Designing a minibinder for a Bacteroidales Rieske domain protein

The surface this binder covers is a patchwork of loops, strand residues and a little helix, where hydrophobic side chains sit among polar ones. It belongs to our target, a Rieske domain-containing protein from a Bacteroidales bacterium.

Target sequence: MKTKTTFLLILFVMLSACGNYRSSIPDVPVYVQRHLASINCLFPGNVWSITSPRLASDACGYAGILLVCAFDGQYYAFDMACPHEAQPSKRIDLPDESLNATCPHCGEVYNLSFGLGTPSLGICDEPLRRYRCTLSPDGNITVHR

Starting design, a helical minibinder of 87 residues: DDEFVEEFKKAKTPEEMREVAERLLKELEKEYEKGGFPIPPLARLRSMFDALPDKEAKEAFVEQVAKEIRKMRKKYAAAKRRKKKAS

Here is the predicted structure of the unmutated complex.
Amino acid sequence: MKTKTTFLLILFVMLSACGNYRSSIPDVPVYVQRHLASINCLFPGNVWSITSPRLASDACGYAGILLVCAFDGQYYAFDMACPHEAQPSKRIDLPDESLNATCPHCGEVYNLSFGLGTPSLGICDEPLRRYRCTLSPDGNITVHR
Amino acid sequence: DDEFVEEFKKAKTPEEMREVAERLLKELEKEYEKGGFPIPPLARLRSMFDALPDKEAKEAFVEQVAKEIRKMRKKYAAAKRRKKKAS
């Protein structure tokens, strides 16, 4: 029966196409390293952001980096550029207590609750650009491409 | 919570620091359970504390955990007041 196999292939392609590697946000240098306790980002709902370098090694992406400890207790990082606006000066606001981040320019609301960064209103058709997080046993987190 | 931070500042040995941190993490677990929130990853938190390089860094960690305990207590108290008002 080829129908179920075809459906699985279409679903896989759709999920891959919705991945972050085909972003409206340019691929630019990303590197920040911080200790989670130093940036108040130990617990679910905590967020931290940086929009300009503070250390010599900092590379803050296109519009800045937003780090989130999501409600699953995992760490996710996003470029702060609204993908609908796609300009380095057009940042999402910091998320609220429910981890919803609003773009004040187009009005889109991005859901960060479980690290997906998906638009919820249909104004934008793509999620926030995600970056990788590497957490060391000593509590240092590195945000990188 | 503030008491844990002050007790931690007075700790003079690694064993004393770890003992205070462990009691604090147990209190955190209790507050999460009381409020019905997902239990925090205590093993990860212990590993982070143990791996921190000095007392100053460990103290910053302790302060963050104490702050979280206060936050959880406030959430529980607020939820209890809303339930009482609604009844």
């Amino acid at each position: 029966m080829k129908t179920k196999t075809t459906f699985l292939l279409i679903l896989f392609v759709m999920l891959s196409a919705c991945g972050n590697y085909r972003s409206s946000i340019p691929d630019v240098p990303v590197y920040v390293q911080r200790h989670l306790a130093s940036i108040n980002c130990l617990f679910p709902g905590n967020v931290w952001s940086i929009t300009s370098p503070r250390l010599a090694s900092d590379a803050c992406g296109y519009a800045g980096i937003l780090l989130v400890c999501a409600f699953d207790g995992q760490y996710y990082a996003f470029d702060m550029a609204c993908p609908h606006e796609a300009q380095p000066s057009k940042r999402i606001d910091l998320p609220d207590e429910s981890l919803n981040a609003t773009c004040p320019h187009c009005g889109e609301v991005y859901n960060l609750s479980f690290g997906l960064g998906t638009p919820s209103l249909g104004i934008c058709d793509e999620p926030l650009r995600r970056y990788r997080c590497t957490l060391s046993p000593d509590g240092n987190i590195t945000v990188h491409r | 919570d503030d008491e844990f931070v002050e007790e931690f500042k007075k700790a003079k040995t690694p064993e004393e620091m770890r003992e205070v941190a462990e009691r604090l993490l147990k209190e955190l677990e209790k507050e999460y359970e009381k409020g019905g929130f997902p239990i925090p990853p205590l093993a990860r938190l212990r590993s982070m504390f143990d791996a921190l390089p000095d007392k100053e860094a460990k103290e910053a960690f302790v302060e963050q955990v104490a702050k979280e305990i206060r936050k959880m207590r406030k959430k529980y108290a607020a939820a209890k007041r809303r339930k009482k008002k609604a009844s």

Every structure and binding outcome here is computed, not measured.

In the starting model, binder residues L28, L45, V65 and E68 gather around the target's F43, while M48, F61 and Q64 meet its neighbour L42. The binder's helix 3 also reaches the target stretch from L135 to G139. Each trial edits the current lead, the best design so far, and edits always name binder positions.

1. Problem: L45, in helix 3, rests against target F43. Should L45F be considered a gain-of-binding variant? Solution: No, predicted binding is about the same, and the starting design stays the current lead. The new ring still meets F43, and binder Q64 picks up target A37. The position seems to accept a larger hydrophobic group without benefiting from it.

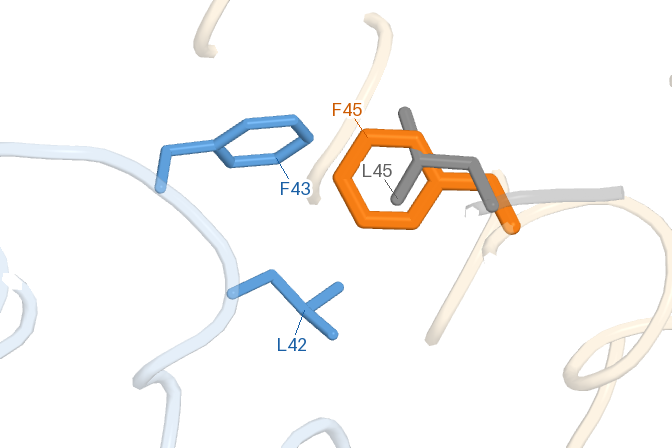
L45F beside target L42 and F43, with the old side chain in gray, the new one in orange and target residues in blue. Dashes in these pictures mark polar contacts in a single prediction; some don't hold up in repeat predictions, and the text doesn't count them.

2. Problem: K85, near the end of helix 4, has no lasting contact with the target. If we swap in K85G, does the binder hold on any differently? Solution: Not really; the prediction is much as before, and the edit is not kept. Glycine makes no steady contact either, so the site is probably too remote to matter.

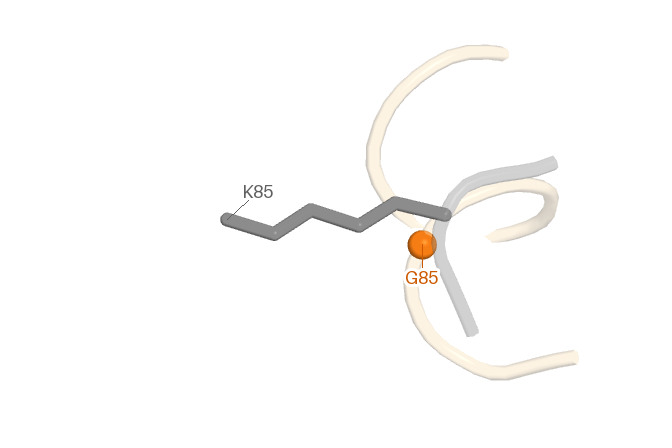
K85G, with the old binder laid onto the new pose and no target residue near enough to draw.

3. Problem: K71, in helix 4, grazes target P44. Is K71Q better, worse or the same for binding? Solution: Worse, by prediction, so it is dropped. Glutamine has no steady partner, although binder Q64 gains target A37. Lysine's charge or reach may help, but so faint a contact hardly explains the loss.

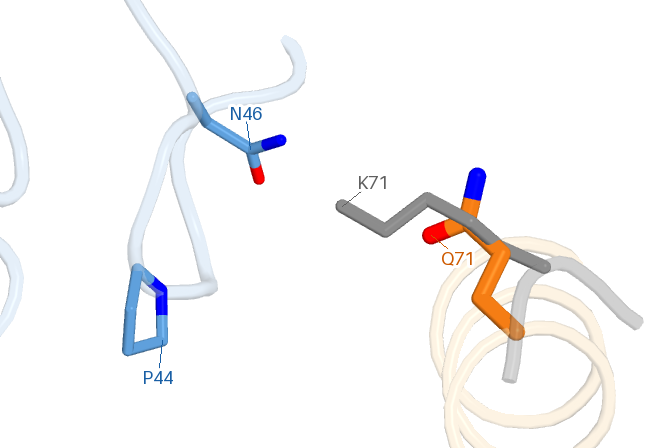
K71Q with target P44 and N46.

4. Problem: Y32, in helix 2, brushes target F43 and P44. Does Y32L favour binding or disfavour it? Solution: It strongly disfavours predicted binding and is discarded. The binder can no longer be placed reliably on the target. Perhaps this rim position needs a flat ring or a polar group, and leucine offers neither.

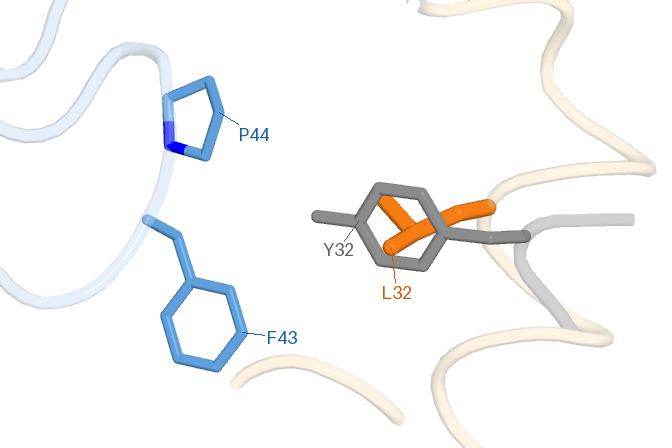
Y32L with target F43 and P44.

5. Problem: F61, in helix 4, leans on target L42. How would F61E change the interaction? Solution: It is predicted to strengthen it, and F61E joins the current lead. Glutamate only skims target A37 and L42, but elsewhere binder P38 settles against target P44, and binder R44 meets and hydrogen-bonds to target Y75. Trading a bulky ring for a flexible, water-loving side chain may let the whole binder sit more comfortably.

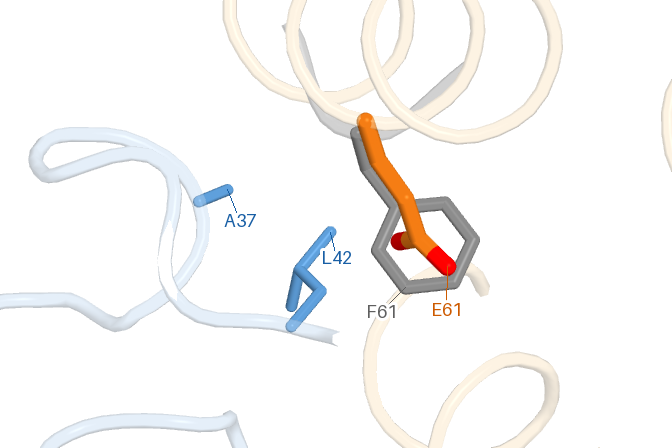
F61E with target A37 and L42.

6. Problem: In the current lead, L28 in helix 2 lightly touches target F43, and K71 just reaches target E97. Does L28E/K71N send binding up, down or leave it flat? Solution: Sharply down in the prediction, and neither edit is kept. No dependable bound arrangement emerges. A carboxylate beside the F43 ring is plausibly costly, but replacing K71 already hurt in trial 3, so either edit could contribute.

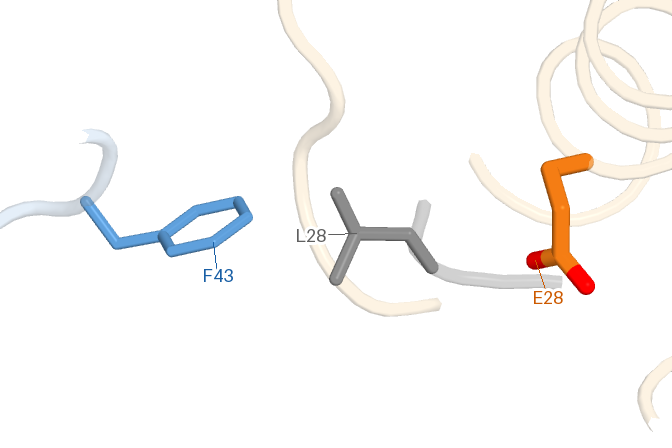
L28E near target F43, with the variant laid onto the earlier design's pose.

7. Problem: E68, in helix 4, lies against target F43. Should E68F count as a gain-of-binding variant? Solution: No, it is predicted to lose a great deal, so E68 stays. The model cannot settle on a placement for the binder. Pairing two aromatic rings sounds attractive, but phenylalanine may crowd a spot where glutamate offers its carbon stem to F43 and its charge to water.

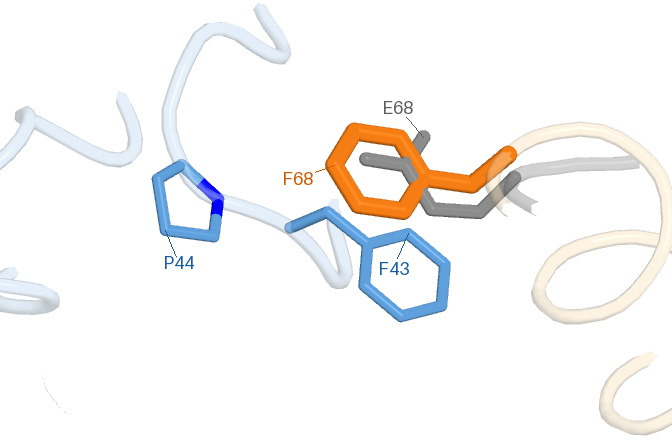
E68F near target F43 and P44, with the variant laid onto the earlier design's pose.

8. Problem: E68 therefore still flanks target F43. If we swap in E68N, does the binder hold on any differently? Solution: Yes, its predicted hold is far weaker, and the edit is rejected. The bound position is again uncertain. Since both a large ring and a small amide fare badly, glutamate's length, its charge or both probably matter.

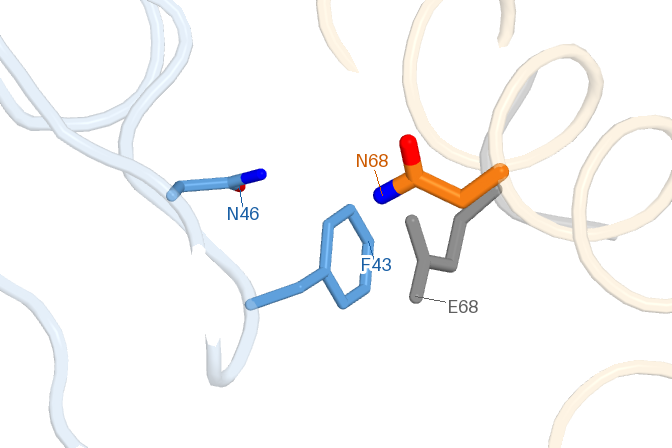
E68N near target F43 and N46, with the variant laid onto the earlier design's pose.

9. Problem: S47, in helix 3, hydrogen-bonds to the backbone of target P137, and V65, in helix 4, presses on target F43. Is S47M/V65W better, worse or the same as the current lead? Solution: Worse in predicted binding, so both edits go. Methionine touches P137 without the hydrogen bond, and tryptophan only grazes target L42 and F43. Binder R44 gains target L135 but loses its bond to Y75, and binder P38 leaves target P44. The missing serine bond or tryptophan's bulk could each shift the fit.

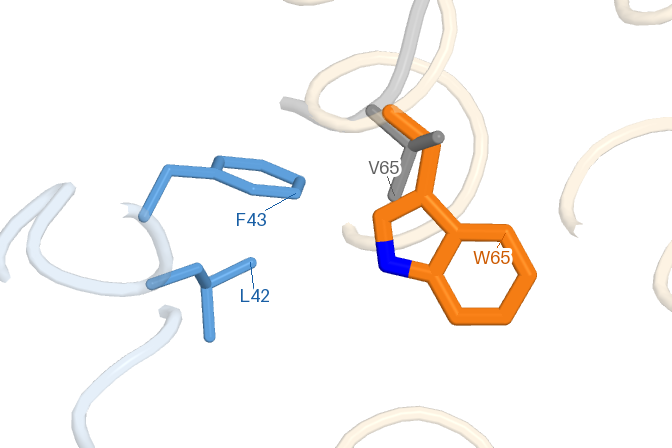
V65W with target L42 and F43.

10. Problem: E61 makes only glancing contact with target A37 and L42. Does E61D favour binding or disfavour it? Solution: The prediction disfavours it heavily, and E61 remains. There is no trustworthy bound structure to inspect. Negative charge alone apparently does not explain trial 5; aspartate is shorter and less suited to a helix, and either difference could matter.

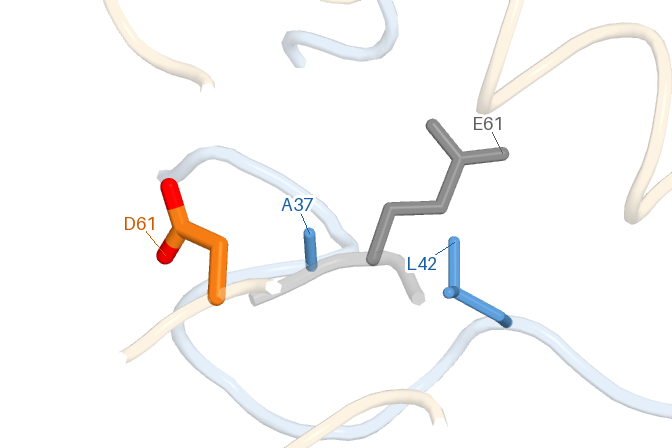
E61D near target A37 and L42, with the variant laid onto the earlier design's pose.

11. Problem: In helix 3, L45 contacts target L42 and F43, while M48 contacts target L42 and G139. How would L45Y/M48Q change the interaction? Solution: It is expected to weaken it greatly, and the pair is dropped. The model finds no convincing way to dock the binder. Both edits bring polar groups to a greasy patch, probably at a cost in lost hydration, though their effects cannot be separated.

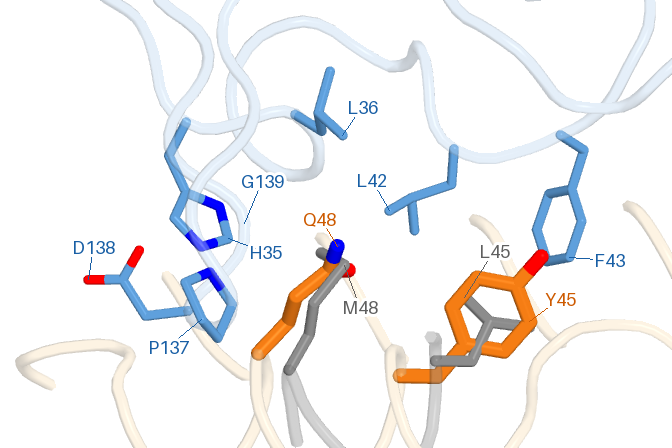
L45Y/M48Q with target residues including L42, F43 and G139.

12. Problem: R44, in helix 3, lies against target Y75 and hydrogen-bonds to both Y75 and the backbone of target G73. Up, down or flat: how does R44K affect binding? Solution: Far down, as computed, so arginine stays. Lysine keeps the G73 bond and touches target Y75 and L135, but the Y75 hydrogen bond is gone. Binder P38 and Q64 also lose target P44 and A37, respectively. Arginine's broad tip, with several hydrogen-bond donors, likely does something that charge alone cannot.

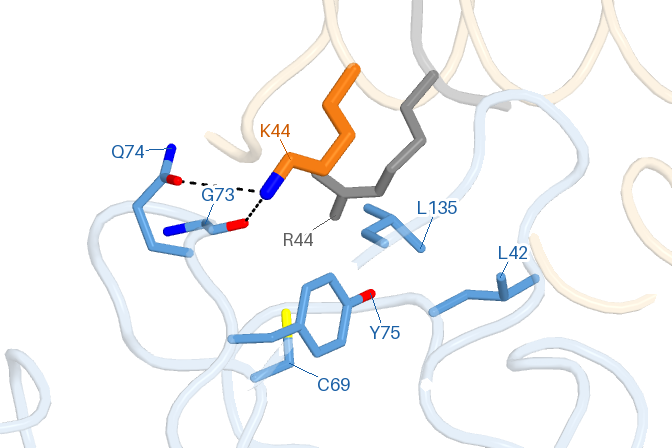
R44K with target residues including G73, Y75 and L135.

13. Problem: Y32 still sits at the fringe of target F43 and P44. Should Y32H be considered a gain-of-binding variant? Solution: Yes, it gains predicted binding, and the current lead becomes Y32H/F61E. Histidine has no steady target contact, but binder P40 and M72 now close on target F43. Meanwhile binder R44 loses its bond and packing with target Y75, and binder Q64 loses target A37. The benefit looks indirect: a smaller polar ring may let its neighbours rearrange in a way leucine does not.

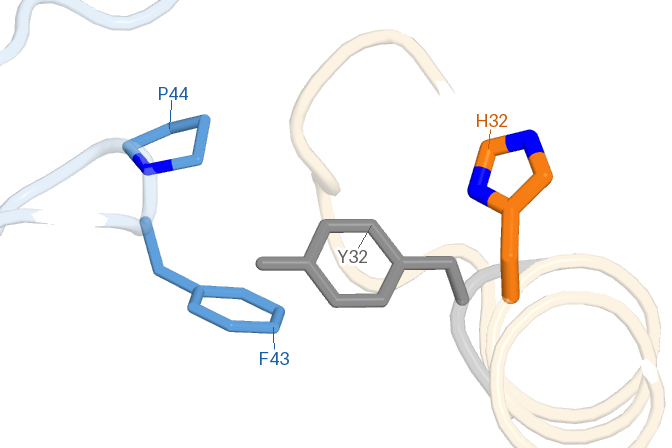
Y32H with target F43 and P44.

14. Problem: L28 now nestles against target F43. If we swap in L28F, does the binder hold on any differently? Solution: Yes, it loses much of its modelled hold, and leucine is retained. Phenylalanine still meets F43, as does binder L45 now, and binder Q64 bonds to the backbone of target A37. However, binder P40 and M72 lose F43, which suggests that the larger ring distorts the pocket around it.

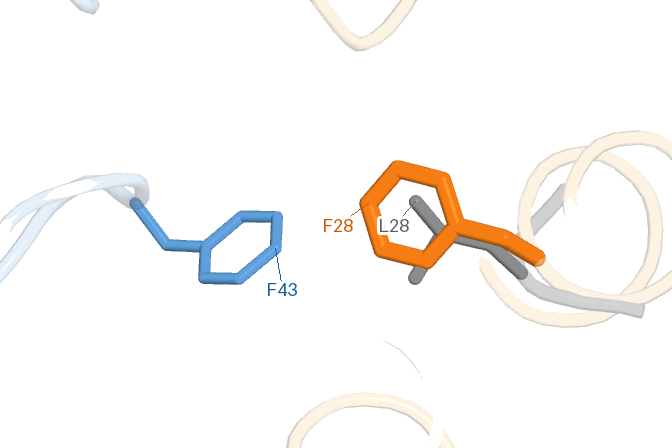
L28F with target F43.

15. Problem: In helix 4, A60 grazes target A37, and Q64 rests on target N40 and L42. Is A60K/Q64Y better, worse or the same for binding? Solution: Far worse by prediction, so neither edit survives. Lysine finds no steady partner, and binder L52 loses target H35. Yet tyrosine touches target A37, N40, L42 and F43, and hydrogen-bonds to target N46 and the backbones of N40, C41 and L42. These contacts do not explain the result, a reminder that a busier interface need not be a better one.

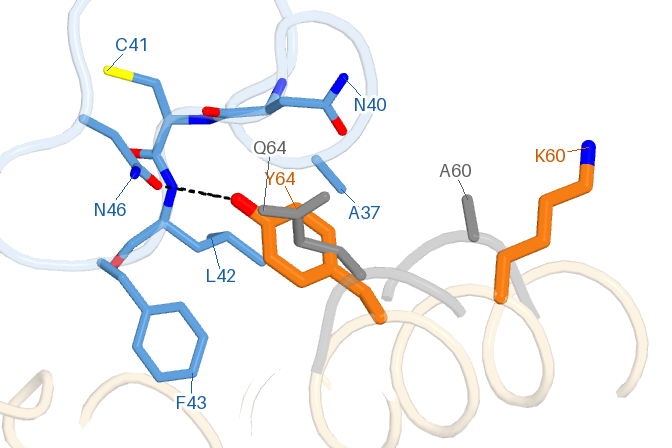
A60K/Q64Y with target A37, N40, C41, L42, F43 and N46.

16. Problem: L28 sits against target F43, while S47 now only brushes target P137. Does L28K/S47R favour binding or disfavour it? Solution: It strongly disfavours computed binding and is set aside. The binder's placement becomes unreliable. As in trial 6, a charge beside F43 is a reasonable suspect, but the long arginine at position 47 could also be responsible.

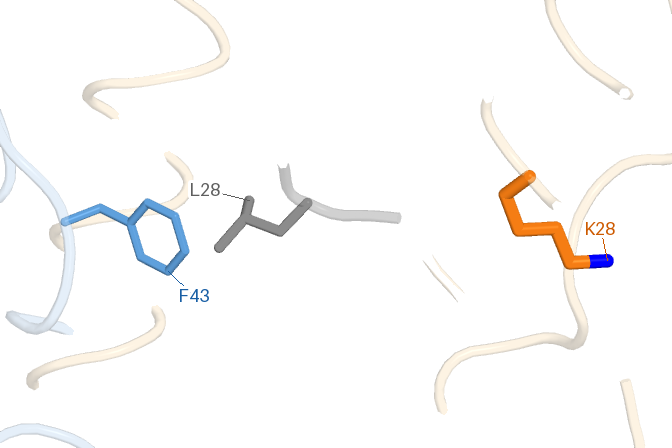
L28K near target F43, with the variant laid onto the earlier design's pose.

17. Problem: A60 lightly contacts target A37, and V65 abuts target F43. How would A60S/V65L change the interaction? Solution: It is predicted to weaken it severely, leaving the current lead unchanged. No well-defined complex results. Together with trial 9, this suggests little spare room at position 65, although both trials carry a second edit and serine may itself weaken the helix.

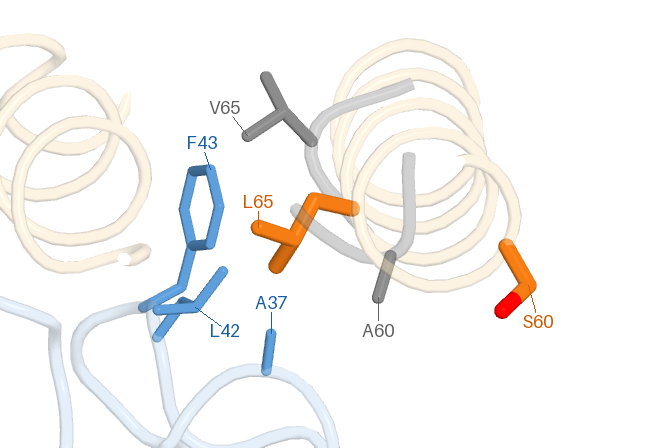
A60S/V65L near target A37, L42 and F43, with the variant laid onto the earlier design's pose.

18. Problem: M48 touches target L42 and G139, while A78, in helix 4, has no steady target contact. Does M48I/A78R move binding up, down or leave it flat? Solution: Far up in the prediction, and both edits enter the current lead. Isoleucine keeps G139 but not L42, and arginine makes no lasting contact. Binder Q64 gains a hydrogen bond to the backbone of target A37, while binder L52 loses target H35. Compact isoleucine may seat helix 3 better, or arginine may act through its charge, but neither edit is tested alone.

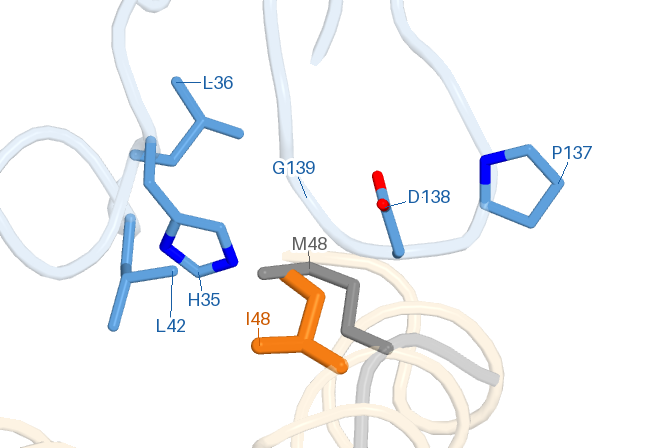
M48I with target residues including H35, L42 and G139.

The best design overall is Y32H/M48I/F61E/A78R. It is predicted to bind far better than the starting design, and its interface is modelled with confidence.

Final sequence: DDEFVEEFKKAKTPEEMREVAERLLKELEKEHEKGGFPIPPLARLRSIFDALPDKEAKEAEVEQVAKEIRKMRKKYARAKRRKKKAS

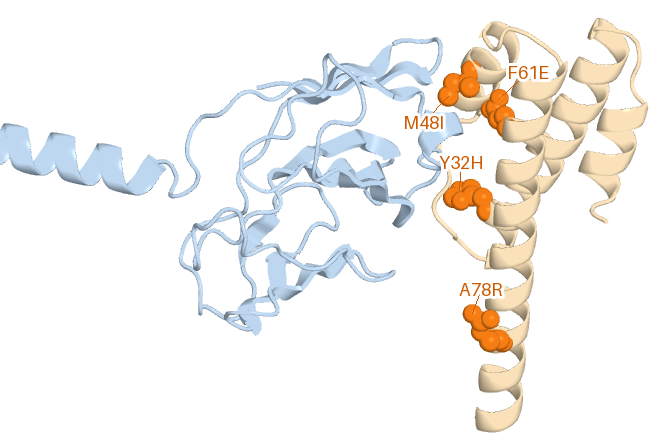
The whole final complex, with the target in pale blue, the binder in pale orange and side chains that differ from the start as orange spheres.

So what does this target want? The predictions favour a close-fitting pocket around its F43, lined by binder L28, P40, V65, M72 and E68. That means modestly sized hydrophobic side chains, plus glutamate at 68. Next to the pocket, binder Q64 covers target N40 and L42 and bonds to the backbone of A37, while binder P38 meets target P44 and F71. Binder K75 adds a salt bridge to target E97.

Along helix 3, the predictions favour arginine at 44, which in the final model bonds to the backbone of target G73 and lies against Y75 and L135. Binder S47 bonds to the backbone of target P137, and the compact, nonpolar I48 and A51 fit against target G139 and D138. At the margins, the preferred residues are histidine at 32 and glutamate at 61, with arginine at 78 supported only in combination with I48.

The predictions argue against phenylalanine at 28 or 68, leucine at 32, asparagine at 68 and removing lysine from 71. Paired edits also warn, less firmly, against charge at 28, polar groups at 45 and 48, and extra bulk at 47, 60, 64 and 65. Finally, avoid assuming that a conservative swap is safe: R44K and E61D both preserve charge, and both bring large predicted losses.